Design review of an antibody Fv against a TerB-C domain-containing protein

The starting design is an antibody Fv that sits across an acidic stretch of loops and helices on a TerB-C domain-containing protein from Gammaproteobacteria. All structures are computed, and each binding change is a model's prediction about the interface, not a measurement.

Target, possibly one domain of the protein: MKNYPSLRNLLISIFSVDVGLEESDEIAALDSVLNDPVQRADIEDELRQLFQDSSISWSDLLENDEYVVYPADDEVDAKEYVVESLWNRVFPNEKVP

Starting design: VH: QVQLVQSGAEVKKPGASVKVSCKASGYTFTHYVIHWVRQAPGQGLEWMGYIKTRKGNTKYAQNFQDRVTMTRDTSISTAYMELSRLRSDDTAVYYCARTQGPLSHQEAARYWGQGTTVTVSS VL: DIVMSQSPSSLSASVGDRVTITCKSSQSIGKSESKYNYLAWYQQKPGKSPKLLIYWASNRASGVPDRFSGSGSGTDFTLTISSLQPEDFATYYCQQFYSGLTFGQGTKLEIK

The predicted pose of the binder on its target:
């Protein structure tokens, strides 16, 4: 996650089970962050990089020693969570790469 | 306000089937998992299985695998549990429960229905 | 199946007491090297549905008073009520959600 500091911050501060938000509150919190042009640009750049990164584990991104966002069944399930919860919300008019 | 409202009490004879409904409101039904849990009189809680409401895929507890069917109707935000070949020891209160967080069955059950009493007697 | 064992089966205490209830799993219910454990605690009053108190071993559910706390890891978990109130009379259940789902047998808490 050192290459994805803005995404890491979103996962910890909004999506983590330690925060425990209902989905509608997650969406509202994400929208608040995305209203800042600098943060939006950083998140967009990191998401595009993440989806081109063949070295990552989607499951480890969402569940690790530091935080838990979503305990996925497998890599496909984990990636689908990121698509639904982040990609589609940040890039609503773009296909997943 | 998240609510789970279950169908009313049922009295059944051994060998019959029962279908309990659980109508959800106050959230996006397809974005959370529904668990079914029962409690026999004077006994603890027993997990029966879950349904992922988006795709309708299920997992059943081993003890119920051959007798239980869990379904949902997303057009009316309702989950169903059907238990067949009823026996007297199936007499219990049956609960539906929604997960704390979205999408995963590996979560605690945050919101519970009021329970449906099923009595199986000859 | 992961078996969850609660202790004690029943307990009597006075208002204001500190109460602890333990739960042991037959195997670890956390991933290796993770501080996160797949454990929940529920309160159930007679004739009522269970109410979630604690999830992920130590996270208090929304609306749960801060006198309720959860701790533990691996196989050994504890629910603590720091100052017992009259409304805390209930049966308490632990539950693992790591592999399958199983509940402890319950602990009935009676107020003296």
């Amino acid at each position: 996650m050192k290459n994805y500091p803005s995404l890491r911050n979103l996962l910890i501060s909004i999506f983590s089970v330690d925060v425990g938000l209902e989905e509608s509150d997650e969406i509202a919190a994400l929208d608040s962050v995305l209203n800042d042009p600098v943060q939006r640009a950083d998140i967009e750049d990191e998401l595009r990089q993440l989806f081109q990164d063949s070295s990552i584990s989607w499951s480890d991104l969402l569940e690790n020693d530091e935080y838990v966002v979503y305990p996925a069944d497998d890599e496909v399930d984990a990636k689908e969570y990121v698509v639904e919860s982040l990609w589609n919300r940040v890039f609503p008019n773009e296909k997943v790469p | 306000q998240v609510q789970l409202v279950q169908s009313g009490a049922e009295v059944k004879k051994p060998g019959a089937s029962v279908k309990v409904s659980c109508k959800a409101s106050g959230y996006t039904f397809t974005h959370y998992v529904i668990h079914w849990v029962r409690q026999a009189p004077g006994q603890g809680l027993e997990w029966m299985g879950y349904i992922k409401t988006r795709k309708g895929n299920t997992k059943y507890a081993q003890n119920f695998q051959d007798r239980v069917t869990m379904t949902r109707d997303t057009s009316i935000s309702t989950a169903y549990m059907e238990l067949s070949r009823l026996r007297s020891d199936d007499t219990a209160v049956y609960y539906c429960a929604r997960t704390q967080g979205p999408l995963s069955h590996q979560e605690a059950a945050r919101y519970w229905g009021q329970g449906t009493t099923v009595t199986v007697s000859s | 199946d992961i078996v969850m064992s609660q202790s004690p089966s029943s307990l009597s205490a006075s208002v204001g007491d500190r109460v602890t209830i333990t739960c042991k799993s037959s195997q670890s219910i956390g991933k290796s090297e993770s501080k996160y454990n797949y454990l929940a605690w529920y309160q159930q009053k007679p004739g009522k549905s269970p109410k979630l108190l604690i999830y992920w071993a130590s996270n208090r559910a929304s609306g749960v008073p801060d006198r309720f706390s959860g701790s533990g890891s691996g196989t050994d978990f504890t629910l603590t009520i720091s100052s017992l109130q009259p409304e805390d009379f209930a049966t308490y259940y632990c539950q693992q959600f790591y592999s399958g789902l199983t509940f402890g047998q319950g602990t009935k808490l009676e107020i003296k």

Binder residues carry H: for the heavy chain or L: for the light chain, and residues without a prefix are the target's. Numbering is sequential along each chain and follows no antibody scheme.

The heavy chain forms salt bridges from H:Lys52 to Asp73, H:Arg54 to Glu84, H:Lys55 to Glu80 and H:Arg98 to Glu22, while its CDR-H3 loop lies over Tyr70, Pro71 and Tyr81. On the light chain, CDR-L1 meets Asp18 and the target loop around Glu63 and Tyr67, and CDR-L2 rests against Val17, Val68 and Pro71.

Variant 1. H:L103V + L:E33K shortens a leucine lying against Tyr70 and Tyr81 and reverses the charge of a glutamate that grazes Asp65. Predicted stability is essentially unchanged, and the starting design stays. The valine keeps Tyr70 but loses Tyr81. The lysine gains a salt bridge to Asp60 and a backbone hydrogen bond with Asp65, while L:Tyr36 loses its bond to the Glu66 backbone. Gains and losses may cancel.

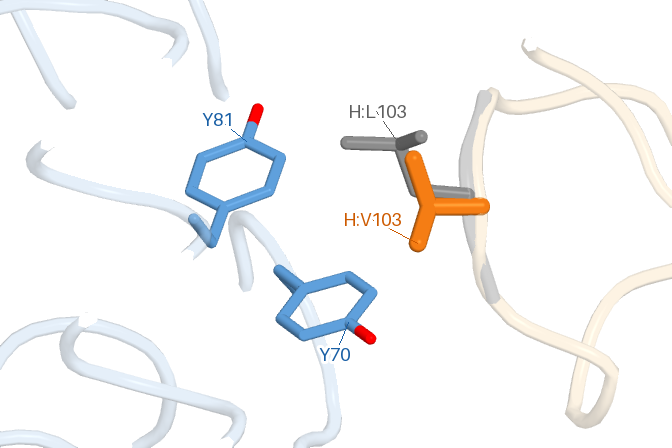
H:L103V beside Tyr70 and Tyr81, with the old side chain in gray, the new one in orange and target residues in blue. Each close-up shows one of several predicted models, with close polar atoms joined by dashes; the discussion ignores those that don't recur across predictions.

Variant 2. H:R54N + L:W56L replaces the CDR-H2 arginine paired with Glu84 and the CDR-L2 tryptophan covering Val17, Val68 and Pro71. The result is a large predicted loss. The asparagine has no lasting partner, the leucine reaches only Val17, and H:Ser104 slips off Pro71. Leucine is probably too small to span this nonpolar patch, though the edits are not tested separately.

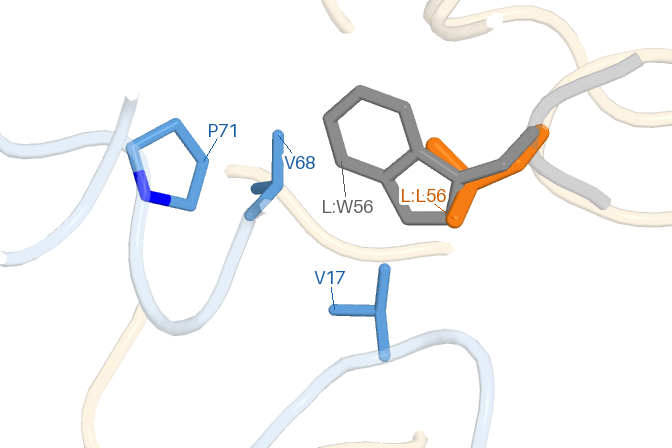
L:W56L with target residues Val17, Val68 and Pro71.

Variant 3. H:Q106M + L:S34Y alters a CDR-H3 glutamine resting on Pro71 and a CDR-L1 serine at the edge of Asn64 and Asp65. It underperforms badly in silico. Methionine still meets Pro71, but the tyrosine settles against nothing. L:Trp56 loses Val68 and Pro71, and L:Tyr55 loses its hydrogen bond to the Val17 backbone, so the cost may lie in disturbing nearby contacts.

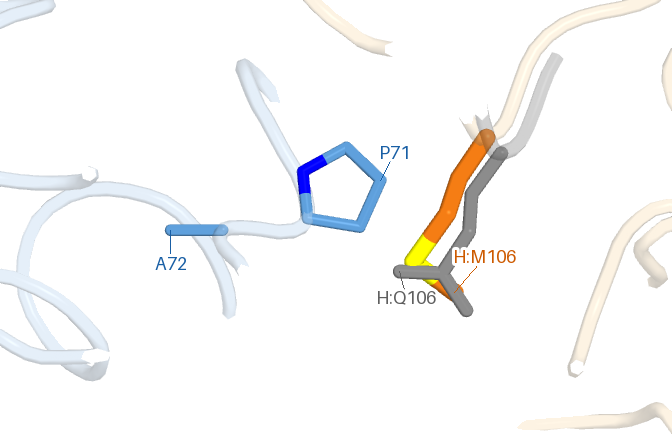
H:Q106M next to target Pro71 and Ala72.

Variant 4. L:K35V + L:Y55F changes a CDR-L1 lysine that brushes Asp65 and Glu66 and a framework tyrosine bonded to the Val17 backbone. The pair is predicted to destabilize the complex greatly. Phenylalanine lacks the hydroxyl for that bond, and valine only skims Asp65. The bonds from L:Tyr36 and L:Asn59 to the target backbone also go. Lost hydrogen bonds and less positive charge near an acidic loop could both contribute.

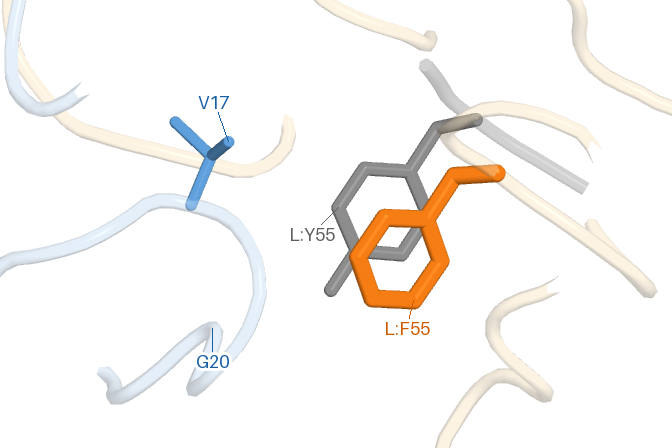
L:Y55F near target Val17 and Gly20.

Variant 5. H:H105R + H:Q106K edits neighbors in CDR-H3, a histidine in faint contact with Asp73 and the glutamine on Pro71. This gives a predicted loss. The arginine forms no salt bridge with Asp73, and the lysine simply stays on Pro71. H:Ser104 loses Pro71, although H:Leu103 gains a backbone bond to Tyr70 and L:Lys35 pairs with Asp18. The contacts give no clear explanation, but the added charges may pay for shedding water without finding partners.

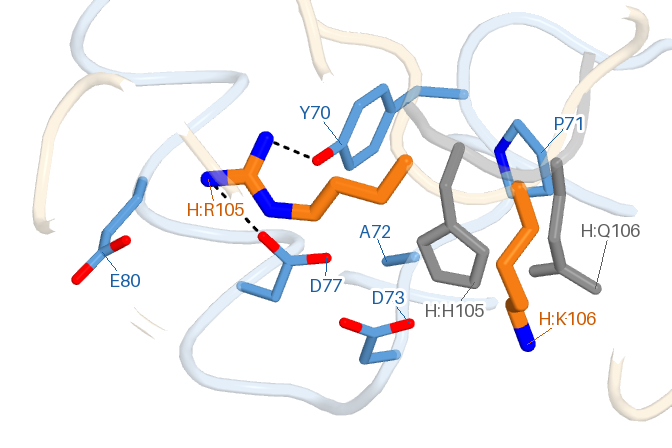
H:H105R + H:Q106K among target Tyr70, Pro71, Ala72, Asp73, Asp77 and Glu80.

Variant 6. L:S34R + L:Y36H replaces the serine beside Asn64 and Asp65 and a CDR-L1 tyrosine that lies against Val17, Asp18, Tyr67 and Val68, bonding to Asp18 and the Glu66 backbone. It outperforms the starting design in silico and becomes the best design so far. The arginine lies along Asn64 and Asp65 and bonds to the Glu63 backbone. Histidine keeps Asp18, Tyr67 and Val68 while giving up Val17 and Glu66. A long, positive side chain plausibly suits this acidic loop, but either edit could supply the gain.

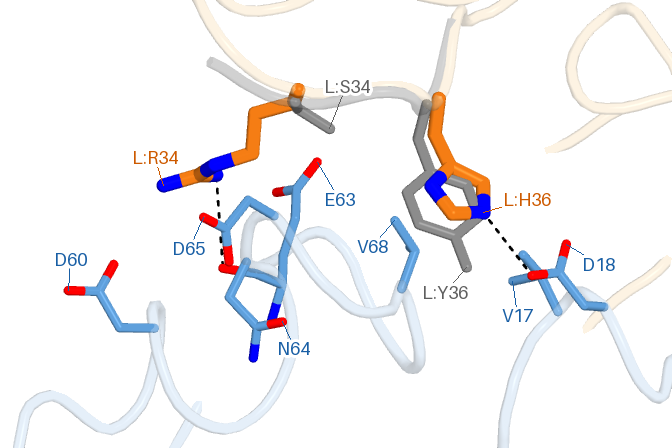
L:S34R + L:Y36H with target Val17, Asp18, Asp60, Glu63, Asn64, Asp65 and Val68.

Variant 7. L:E33G + L:L101S removes the glutamate grazing Asp65 and a CDR-L3 leucine with no persistent target contact. The edits are predicted to stabilize the complex, and both are carried forward. Neither new residue gains a contact, so the cause is unclear. Removing a negative charge near Asp65 may ease repulsion, or glycine may let the loop settle more comfortably.

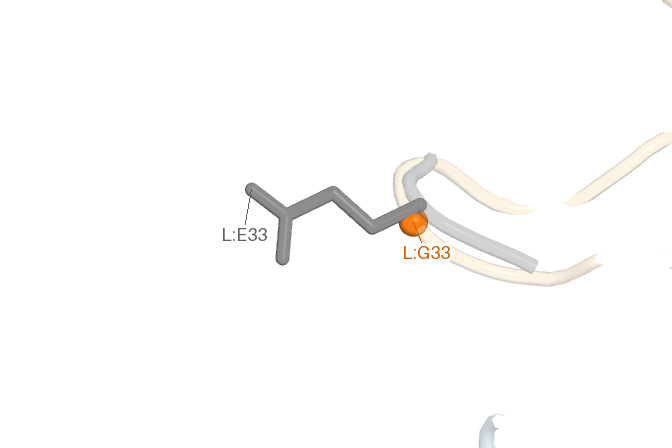
L:E33G, with no target residue near enough to draw.

Variant 8. H:R54T + L:N59D changes the arginine paired with Glu84 and a CDR-L2 asparagine bonded to Asp18 and the Val17 backbone. The predicted loss against the best design so far is large. The binder's placement is too uncertain to read contacts from. An aspartate facing Asp18 would be expected to repel it, and both edits make the binder more negative against an acidic surface.

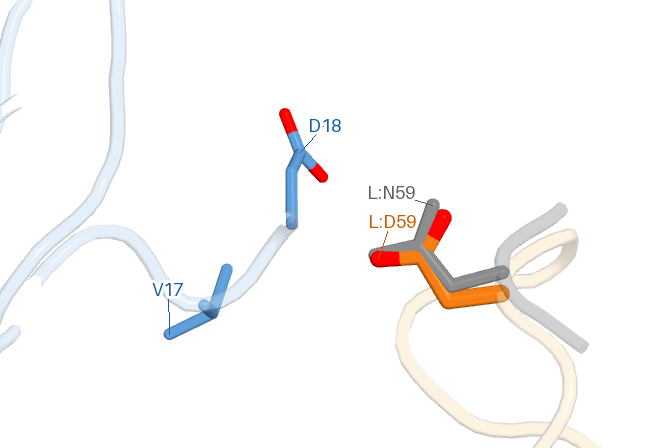
L:N59D with target Val17 and Asp18.

Variant 9. H:R98Y + H:Y111F edits the base of CDR-H3, where the arginine forms a salt bridge with Glu22 and the tyrosine donates a hydrogen bond to it. In silico, it underperforms by a wide margin. Both interactions disappear, and H:Tyr32 also loses its bonds to Glu22 and the Glu23 backbone. H:Arg110 picks up Glu22, but apparently cannot replace the original polar network.

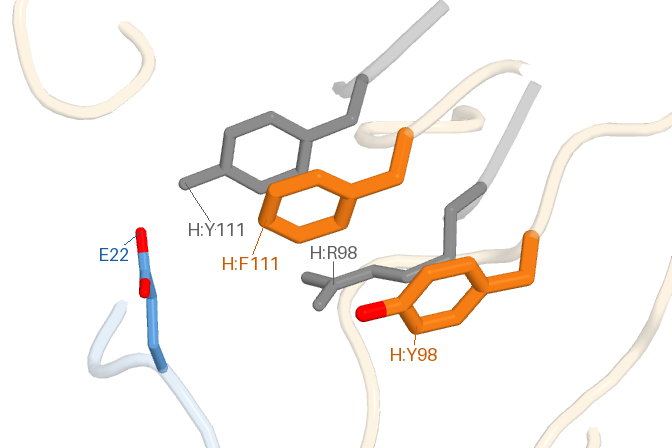
H:R98Y + H:Y111F around target Glu22.

Variant 10. H:H105A + L:R34E replaces a histidine that, in the best design so far, bonds to Asp73, and an arginine that now pairs with Asp60 as well as touching Glu63, Asn64 and Asp65. The combination is predicted to destabilize the complex. Neither new side chain holds on to the target. Alanine cannot make the hydrogen bond, and glutamate is probably repelled by the acidic loop.

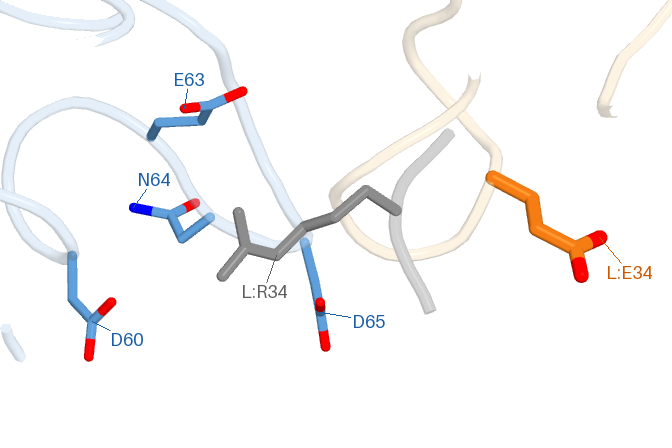
L:R34E beside target Asp60, Glu63, Asn64 and Asp65.

Variant 11. H:L103R + L:K31N swaps the leucine on Tyr70 and Tyr81 and the CDR-L1 lysine paired with Glu63. A large predicted loss follows. The arginine keeps both tyrosines and adds a salt bridge to Glu84, while the asparagine trades Glu63 for a bond to the Asn64 backbone. H:His105 and L:Tyr55 lose their hydrogen bonds. The missing Glu63 pair, or a charge placed in an aromatic patch, may outweigh the new bridge.

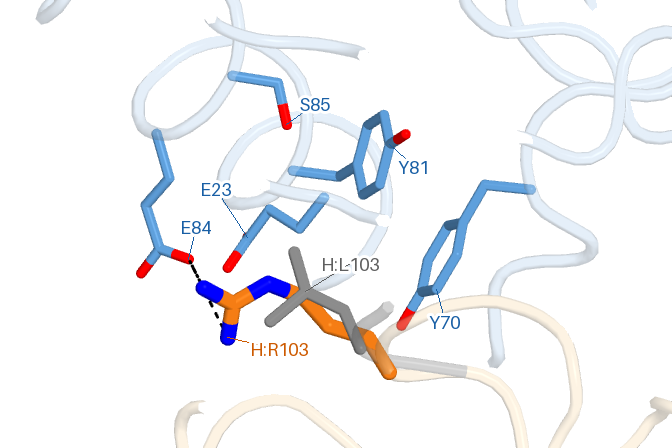
H:L103R among target Glu23, Tyr70, Tyr81, Glu84 and Ser85.

Variant 12. H:R98Y + L:Y38Q replaces the arginine on Glu22 and a CDR-L1 tyrosine that bonds to Glu63 and leans on Pro71. It is predicted to destabilize the complex severely, and no reliable binding geometry emerges. Both variants containing H:R98Y fare poorly, which points to the Glu22 salt bridge, although each also edits another contact residue.

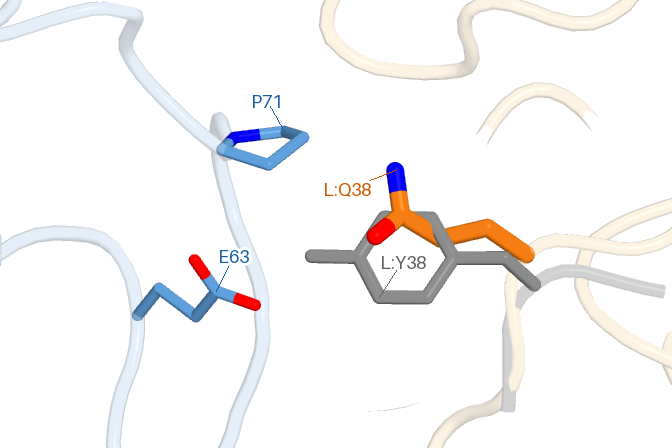
L:Y38Q with target Glu63 and Pro71.

Variant 13. H:K52R + H:A109L changes the CDR-H2 lysine paired with Asp73 and a CDR-H3 alanine that has no regular contact with the target. This is a predicted gain, and it becomes the best design so far. The arginine bridges Asp73 and Asp77, probably because its broad guanidinium group can serve both carboxylates. The leucine stays off the target, though an effect on loop shape cannot be excluded.

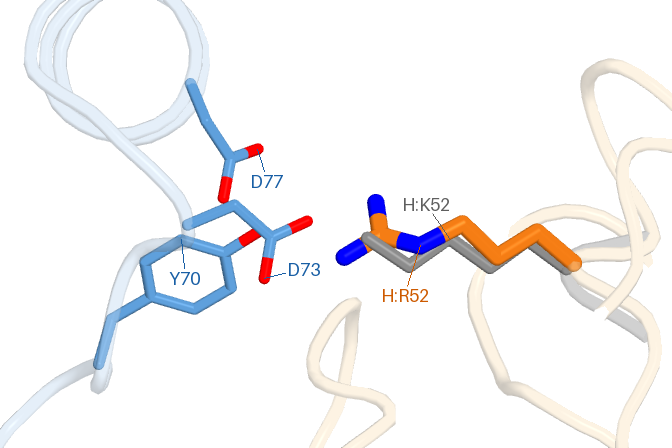
H:K52R near target Tyr70, Asp73 and Asp77.

Variant 14. H:R54H + L:R34F replaces the arginine on Glu84 and the arginine that pairs with Asp60 and lies along Asn64 and Asp65. It performs about level in silico and is not carried forward. Both salt bridges vanish, while phenylalanine spreads over Glu63, Asn64 and Asp65. Either these bridges add little or the ring makes up for them. This suggests that L:W56L and L:N59D did much of the harm in variants 2 and 8, and that ring size alone does not explain variant 3.

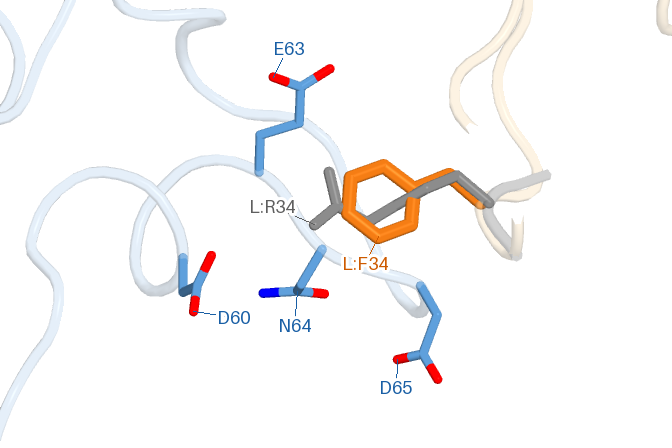
L:R34F beside target Asp60, Glu63, Asn64 and Asp65.

Variant 15. H:Y111R + L:K31H changes a tyrosine that by now only brushes Glu22 and the lysine paired with Glu63. It underperforms the best design so far in silico. The arginine gains a salt bridge to Glu22, while histidine touches Glu63 without the ion pair. As in variant 11, losing that pair may cost more than a new bridge to an already engaged glutamate returns.

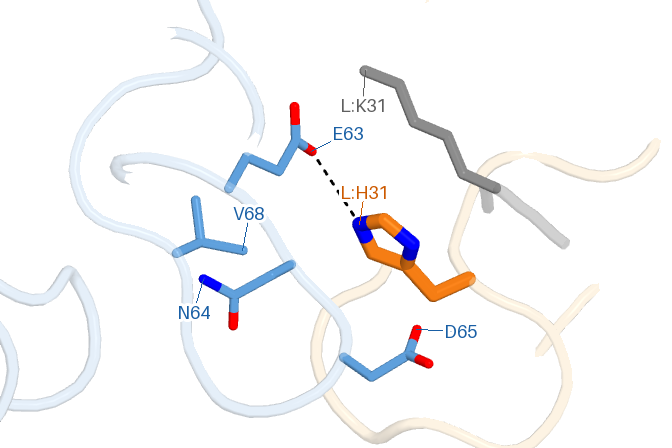
L:K31H with target Glu63, Asn64, Asp65 and Val68.

The best design overall is variant 13, which carries H:K52R + H:A109L + L:E33G + L:S34R + L:Y36H + L:L101S. It shows a large predicted gain over the starting design, and its interface is modelled with confidence.

Final design: VH: QVQLVQSGAEVKKPGASVKVSCKASGYTFTHYVIHWVRQAPGQGLEWMGYIRTRKGNTKYAQNFQDRVTMTRDTSISTAYMELSRLRSDDTAVYYCARTQGPLSHQEALRYWGQGTTVTVSS VL: DIVMSQSPSSLSASVGDRVTITCKSSQSIGKSGRKHNYLAWYQQKPGKSPKLLIYWASNRASGVPDRFSGSGSGTDFTLTISSLQPEDFATYYCQQFYSGSTFGQGTKLEIK

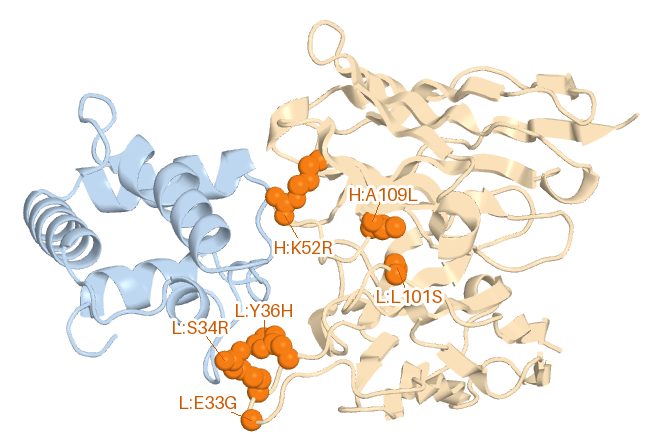
The whole final complex, with the target in pale blue, the binder in pale orange and side chains that differ from the start as orange spheres.

The predictions favor a binder that meets this target's carboxylates with well-placed positive charges and covers the nonpolar patches between them. Because all edits come in pairs, the roles of single positions remain inferences. The favored charges are H:Arg98 at Glu22, L:Lys31 at Glu63 and H:Arg52 across Asp73 and Asp77. H:Arg54 appears more replaceable, and H:Lys55 at Glu80 is untested. At L:34, the preference seems to be for a side chain that lies along Asn64 and Asp65, as arginine and phenylalanine do.

For packing, the predictions favor a large aromatic at L:56 over Val17, Val68 and Pro71, and leucine or valine at H:103 against Tyr70. They also favor keeping the polar side chains of L:His36 and L:Asn59 at Asp18, L:Tyr38 at Glu63, L:Tyr55 at the Val17 backbone, H:His105 at Asp73 and H:Gln106 at Pro71. They disfavor acidic residues facing Asp18 or the stretch from Asp60 to Asp65, shrinking the tryptophan, and adding positive charge to CDR-H3 at the expense of existing contacts.